# A minibinder against the Leeuwenhoekiella viral A-type inclusion protein

Target sequence, possibly one domain of the protein: MNIFNKCLVVFACITLSASMSSCDANAALRDQYNTLFTEVIAIHDEIMPEMGKLTELQEQLQAQDSMTPAQQEILDKLKETDRSMMSWMHDFTDTYVKDRTPVAKMTAAELKENIEGLETELDEVKELRDFTNESIALAQKNLN

Starting binder, 63 residues in three helices: MSPEEREALYEEFAELLKENAGDPRIVRFFLYWLSYVTGGSLDEIEALLDELERRQAEDDAAQ

Here is the predicted structure of the unmutated complex.
């Protein structure tokens, strides 16, 4: 590699570094906020089509003349899944959607607080997904 | 759905629309929620949307 090519590589590295470091300190926090917000909603949107199965399975269990104790427990799990999703949706919108400061206007402190909260929401919505999938799988296995 | 649950839903959906119609993530979130609570029923979806529109008109008139 000749001197000209070495200078081009060094110049490119310097300009990239300056560009990455130049800015609005909150830009990285806003990107992090939006990534988490998008991911939480994406997991919610993944679960919601499966909730139709939850309704159908409850109806199948309840259509029987009687239920075993195991079937009653499965029905209780399906009902808990519905209540948990509804509660989560209400709590999420109350906290992160209604009357929120626009992300572009959030201070660094507000962004960090919301990022921390969204990390918790991400864990919660993943747990809700796992519980939903488990409850549906148990019911499907039982009714087979 | 109980009348109380239906009323809470209207309030929730009205707030979502009022502040967030320009954010596709929140609109999609709302549409999945609406589809679930209506069981995908077009008649119930239309009824909810008509009521939300009526409430928005009332809020605008009160402004």
């Amino acid at each position: 590699m000749n001197i000209f090519n070495k200078c081009l590589v060094v110049f490119a590295c310097i300009t990239l570094s300056a560009s990455m470091s130049s800015c609005d300190a909150n830009a990285a926090l806003r990107d992090q906020y939006n990534t988490l917000f998008t991911e939480v909603i994406a997991i919610h949107d993944e679960i919601m089509p499966e909730m139709g199965k939850l309704t159908e399975l409850q109806e199948q269990l309840q259509a029987q003349d009687s239920m075993t104790p195991a079937q009653q427990e499965i029905l209780d799990k399906l009902k808990e899944t519905d209540r948990s999703m509804m509660s989560w949706m209400h709590d999420f919108t109350d906290t992160y959607v209604k009357d929120r400061t626009p992300v572009a206007k959030m201070t660094a402190a507000e962004l960090k607080e919301n990022i921390e909260g969204l990390e918790t929401e991400l864990d919660e919505v993943k747990e809700l997904r796992d519980f939903t999938n488990e409850s549906i799988a148990l019911a499907q296995k039982n009714l087979n | 759905m109980s009348p109380e649950e239906r009323e809470a839903l209207y309030e929730e959906f009205a707030e979502l629309l009022k502040e967030n119609a320009g954010d596709p993530r929140i609109v999609r979130f709302f549409l999945y929620w609406l589809s679930y609570v209506t069981g995908g029923s077009l008649d119930e979806i239309e009824a909810l949307l008509d009521e939300l529109e009526r409430r928005q008109a009332e809020d605008d008139a009160a402004q």

## The site

The site was a mostly helical target surface. Its hydrophobic residues included F37, I41, M48, M86, W88, M89, F92 and V97, with acidic D45 and D82 nearby and a charged loop at K98–R100. Binder helix 2 supplied most of the contacts, through R25, I26, R28, F29, Y32, W33 and Y36.

All structures and effects on binding described here were computed, and none was measured in an assay. Each step made substitutions in the parent, the best design up to that point.

## The methionine patch and its neighbours

Step 1 combined W33→Y and V37→M in helix 2, and the predicted effect was negative. The smaller ring kept target M89 and H90 but lost M86, which the longer binder M37 now lay against. Binder F29 also lost target T93, and the pair was dropped.

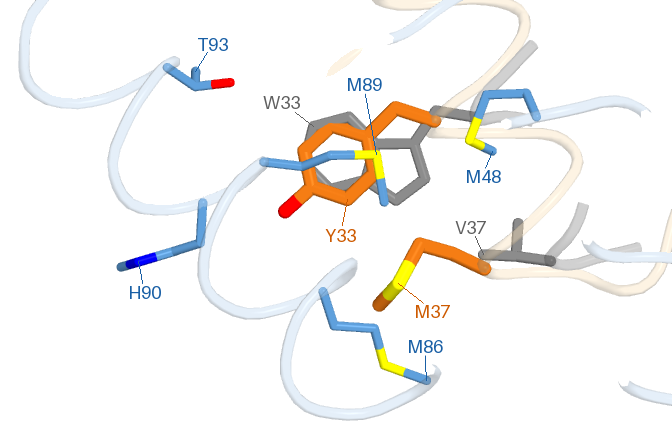
W33→Y and V37→M near target M86, M89 and H90, with old side chains gray, new ones orange and target residues blue. The close-ups each come from a single predicted structure, whose polar contacts are dashed; only those that persist from model to model count as bonds in the text.

Step 2 joined W33→Y to E19→Q in helix 1 and E53→L in helix 3, with a positive predicted effect. Binder Y33 kept only target M89, Q19 grazed target D99, and L53 stayed outside the interface. Binder F30 gained target V97, and Y36 shifted its packing from target D82 to M89. These hydrophobic contacts may have helped, though no single substitution could be credited. All three passed into the new parent.

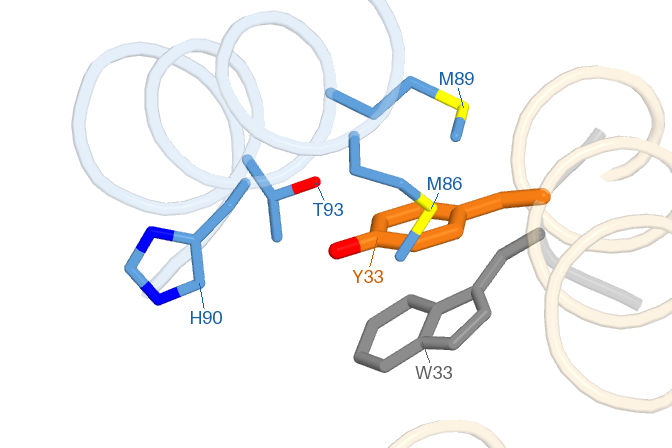
W33→Y near target M86, M89, H90 and T93, with the old binder superimposed on the new pose.

## The aromatic centre and its flanks

For E12→W, F30→W and L49→M in step 3, one in each helix, the predicted effect was strongly negative. Binder F30 had covered target T93 and V97, whereas W30 reached only T93, suggesting that the bulkier ring fitted poorly. Binder W12 merely brushed the target, and M49 had no lasting contact.

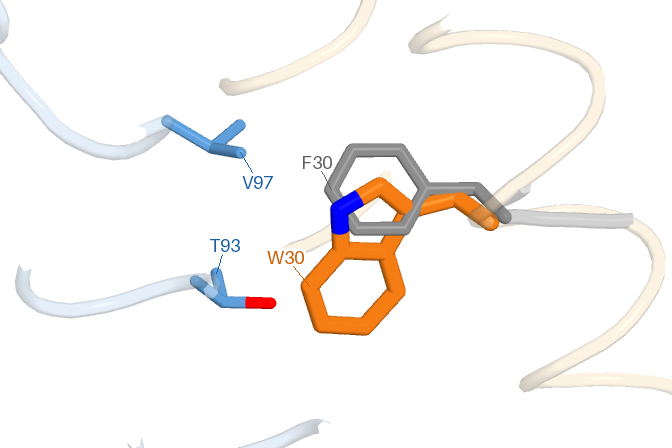
F30→W beside target T93 and V97.

Step 4 made E12→D and F29→L, also with a strongly negative predicted effect. Binder F29 had nested among target I41, H44, W88, M89 and F92. Leucine lost W88 and M89, probably because it could not fill the space of the ring. The shorter binder D12 gave up a faint contact with target K98.

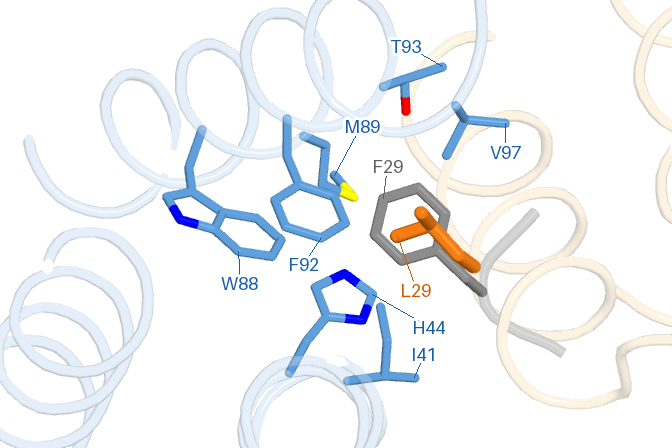
F29→L among target I41, H44, W88, M89 and F92.

In step 5, V37→M with Q56→H in helix 3 left the prediction essentially unchanged. Binder V37 already rested on target M86 in this parent, and methionine found no further partner. Binder position 56 stayed clear of the target, and the parent was retained.

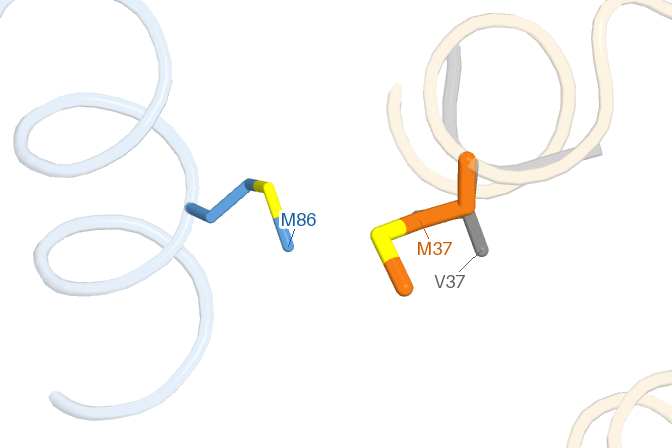
V37→M beside target M86.

Step 6 tried L16→I in helix 1 and V27→I in helix 2, and the predicted effect was neutral. Binder position 16 traded its contact with target K98 for glancing ones with T93 and V97, while position 27 remained off the interface. Neither conservative substitution was kept.

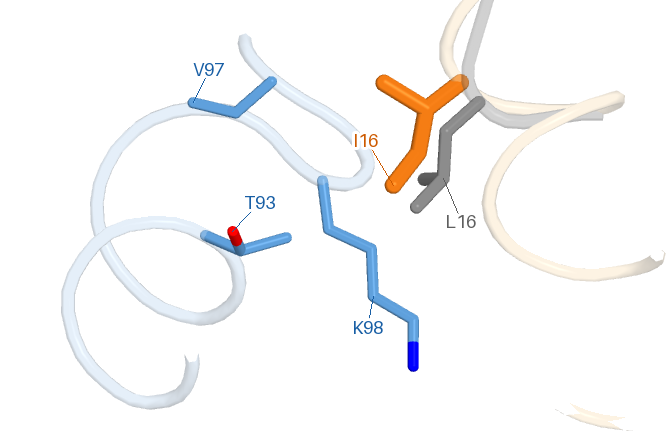
L16→I near target T93, V97 and K98.

P24→K and Y33→R, both in helix 2, gave step 7 a strongly negative predicted effect. Arginine still lay against target M89, binder K24 had no stable partner, and binder L16 and Y32 even gained contacts. The contacts did not explain this result.

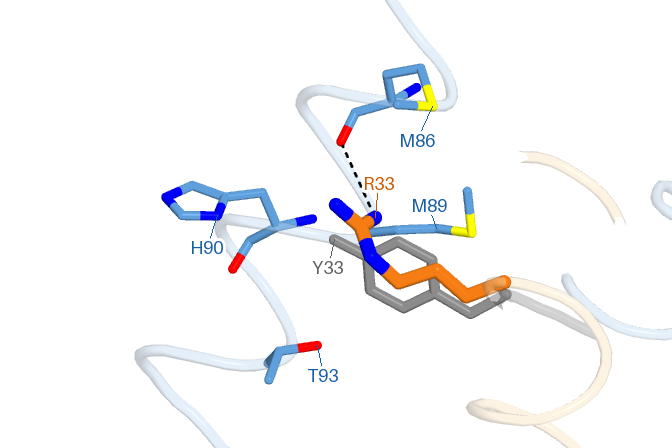
Y33→R near target M86, M89, H90 and T93.

Step 8 combined P24→K, F29→Y and L49→E, and the predicted effect was negative. Of these binder residues, only Y29 met the target. It hydrogen-bonded to target T93 and the M89 backbone but lost the packing against W88 and M89, perhaps a poor trade in a largely hydrophobic pocket. The salt bridge from binder R28 to target D45 also disappeared.

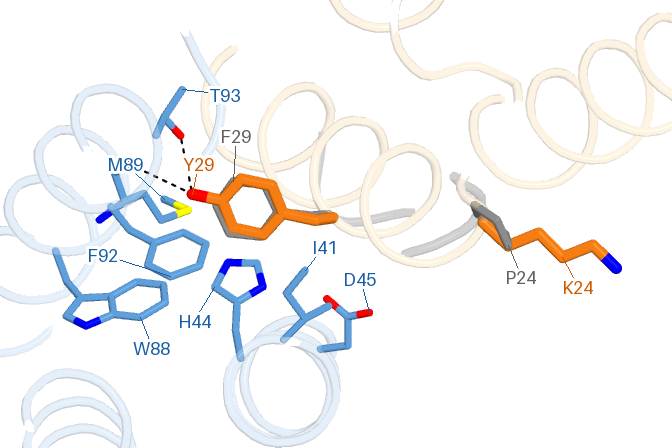
F29→Y and P24→K, with target I41, H44, D45, W88, M89, F92 and T93.

## The two ends of the site

Step 9 introduced N20→E in helix 1 with E46→D and L49→Y in helix 3, for a large negative predicted effect. Binder N20 had lightly touched target V97 and R100, but glutamate held neither, despite its charge being opposite to the arginine's. The helix 3 substitutions made no lasting contact, and contacts were gained elsewhere, so the size of the effect was unexplained.

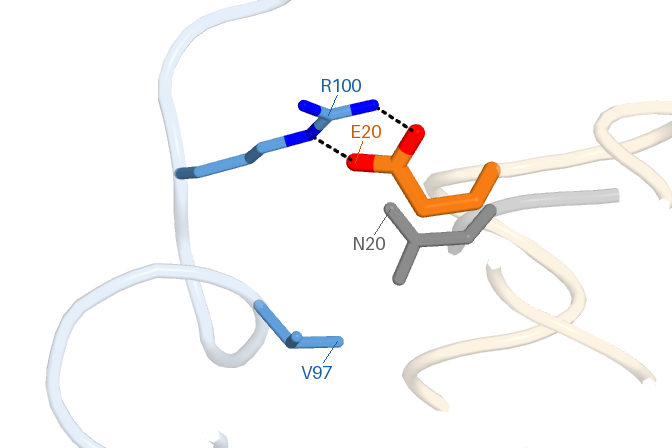
N20→E near target V97 and R100.

With L17→K in helix 1 and Y36→I in helix 2, the predicted effect of step 10 was strongly negative. Binder Y36 had spanned target M48, M51, M86 and M89 and hydrogen-bonded to D82. Isoleucine lost M51 and D82, and binder R25, R28 and F30 also shed contacts. The β-branched residue may have disturbed the seating of the helix, although binder K17, off the interface, could have contributed.

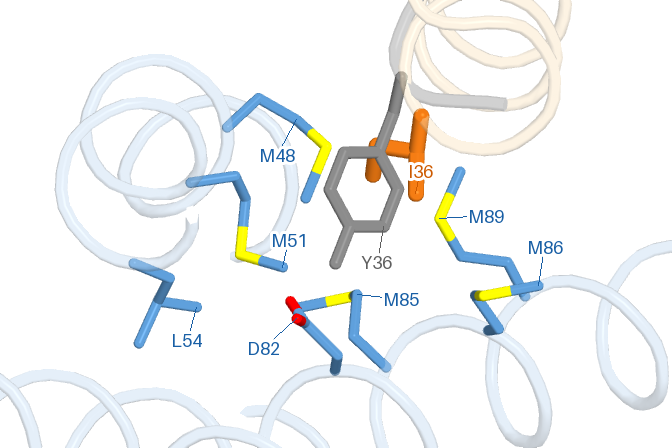
Y36→I among target M48, M51, D82, M86 and M89.

## The binding face of helix 2

Step 11 paired I26→Q with F29→V, and the predicted effect was strongly negative. The variant could not be placed reliably on the target. Binder I26 had covered target F37 and V97, so making it polar while shrinking F29 probably removed too much hydrophobic surface.

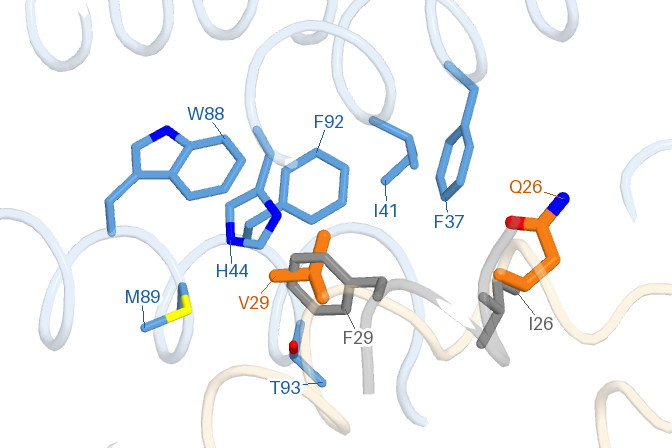
F29→V and I26→Q, with target F37, I41, H44, W88, M89 and F92.

In step 12, D23→A, Y32→R and E46→R likewise had a large negative predicted effect, and the binding geometry was uncertain. In the parent, binder loop residue D23 formed a salt bridge with target R100, and Y32 lay across target D45, M48 and P49. Losing either could have mattered, whereas binder E46 had no target partner.

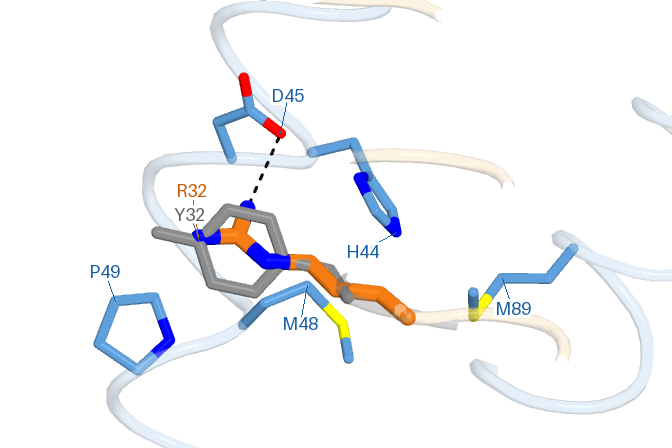
Y32→R near target H44, D45, M48 and P49.

Step 13 made Y32→H, Y33→Q and D50→L, with a negative predicted effect. Binder H32 and Q33 kept the tyrosines' partners, and L50 in helix 3 had none. However, binder F29 and Y36 both lost target M89, and R28 no longer leaned on target D45, suggesting a looser fit around the smaller side chains.

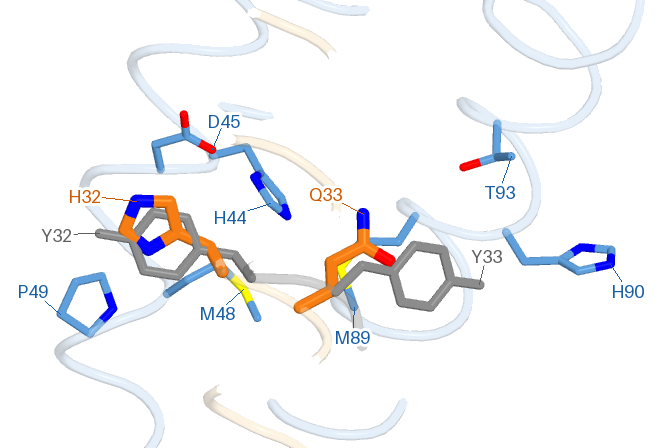
Y32→H and Y33→Q, with target D45, M48, P49 and M89.

N20→Q, F30→L and Y33→R in step 14 produced no appreciable predicted change. Binder Q20 hydrogen-bonded to target R100 and the V97 backbone, while R33 met target M89 and H90 and hydrogen-bonded to T93. These gains may have offset the loss of target T93 by binder L30 and of target P49 by binder Y32. The parent stayed.

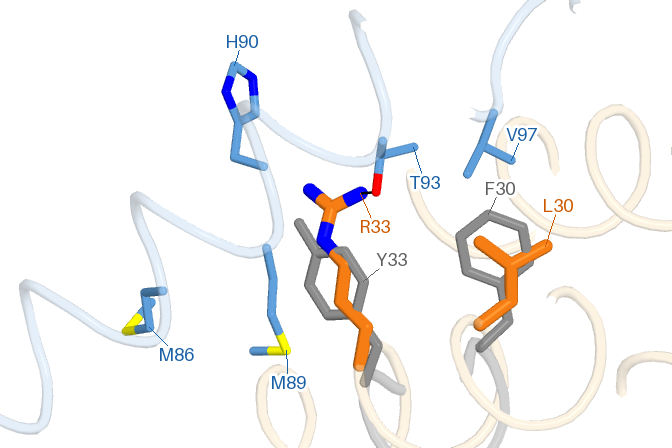
Y33→R and F30→L near target M89, H90, T93 and V97.

Step 15 combined F30→Y and Y33→D, and the predicted effect was strongly negative. No dependable arrangement of the complex emerged. A short, charged aspartate was plausibly a poor neighbour for target M89, but its effect could not be separated from that of the new hydroxyl at binder position 30.

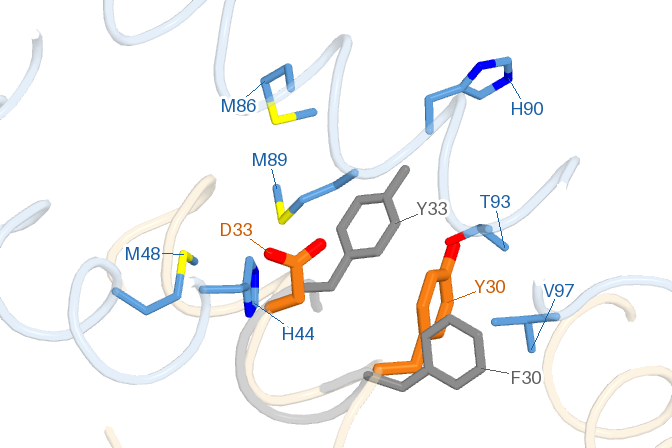
Y33→D and F30→Y near target M89, H90, T93 and V97, with the variant superimposed on the parent's pose.

For P24→Y and Y33→L in step 16, the predicted effect was again strongly negative. Leucine preserved the contact with target M89, and binder Y24 did not engage the target. Binder Y32 slipped off target P49, but that also happened in the neutral step 14 and so explained little.

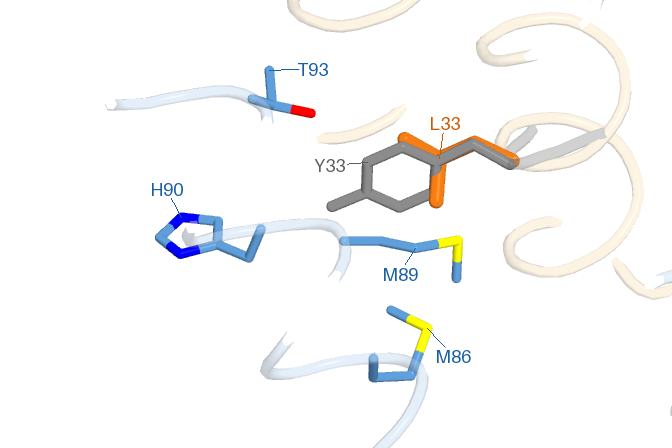
Y33→L near target M86, M89, H90 and T93.

Step 17 brought together F29→L, F30→Y and L53→F, with a large negative predicted effect. Binder Y30 retained target T93 and V97, and F53 stayed off the interface. Binder L29 gained target T93 but, as in step 4, lost W88 and M89, again suggesting that this pocket suited the phenyl ring.

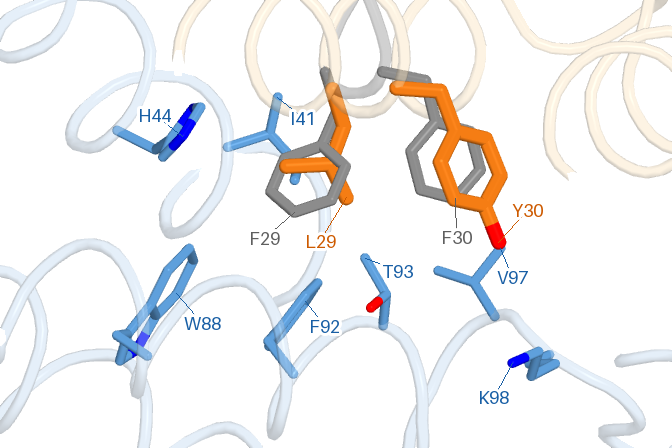
F29→L and F30→Y among target I41, H44, W88, F92, T93 and V97.

## The methionines beside target D82

Step 18 made V27→L and Y36→E, and the predicted effect was positive. Glutamate kept target M48, M86 and M89, presumably through its methylene groups, but lost M51 and the hydrogen bond to D82, whose like charge now lay close by. Binder L27 had no target partner, so the direct contacts did not explain the gain. Elsewhere, binder R25 lost target I41, but Y33 gained target M86 and H90, and N20 hydrogen-bonded to the target V97 backbone. The binder may therefore have settled more favorably. Both substitutions were kept.

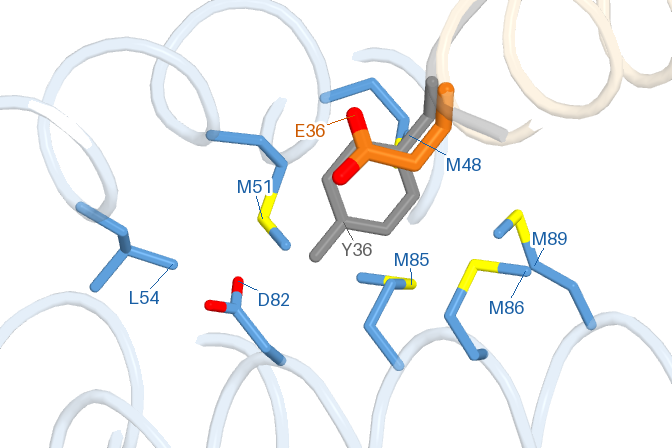
Y36→E among target M48, M51, D82, M86 and M89.

## The whole interface

The best design came from step 18 and carried E19→Q, V27→L, W33→Y, Y36→E and E53→L. Relative to the start, their combined predicted effect was strongly positive, and the interface was modelled with confidence.

Final binder: MSPEEREALYEEFAELLKQNAGDPRILRFFLYYLSEVTGGSLDEIEALLDELLRRQAEDDAAQ

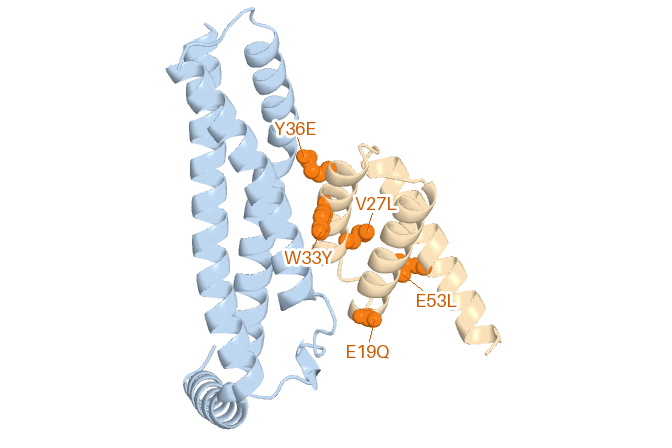
The final complex, with the target pale blue, the binder pale orange and side chains that differ from the start as orange spheres.

The predictions favored an aromatic face on binder helix 2: phenylalanine at 29 against target H44, W88, M89 and F92, phenylalanine at 30 over target T93 and V97, tyrosine at 32 across target D45, M48 and P49, and tyrosine at 33 on target M86, M89 and H90. Aliphatic binder residues I26 and V37 flanked this face. Binder position 36 accommodated tyrosine or, together with L27, glutamate along the target methionines. Polar side chains served the rim, with binder R25 hydrogen-bonding to target N34 and T38, N20 reaching target V97 and R100, and R28 lying against target D45.

The clearest thing to avoid was replacing binder F29, since every variant with leucine, valine or tyrosine there had a negative predicted effect. Variants with binder Q26, W30, Y30, R32, D33, L33 or I36 were also disfavored, although each carried other substitutions that may have shared the blame.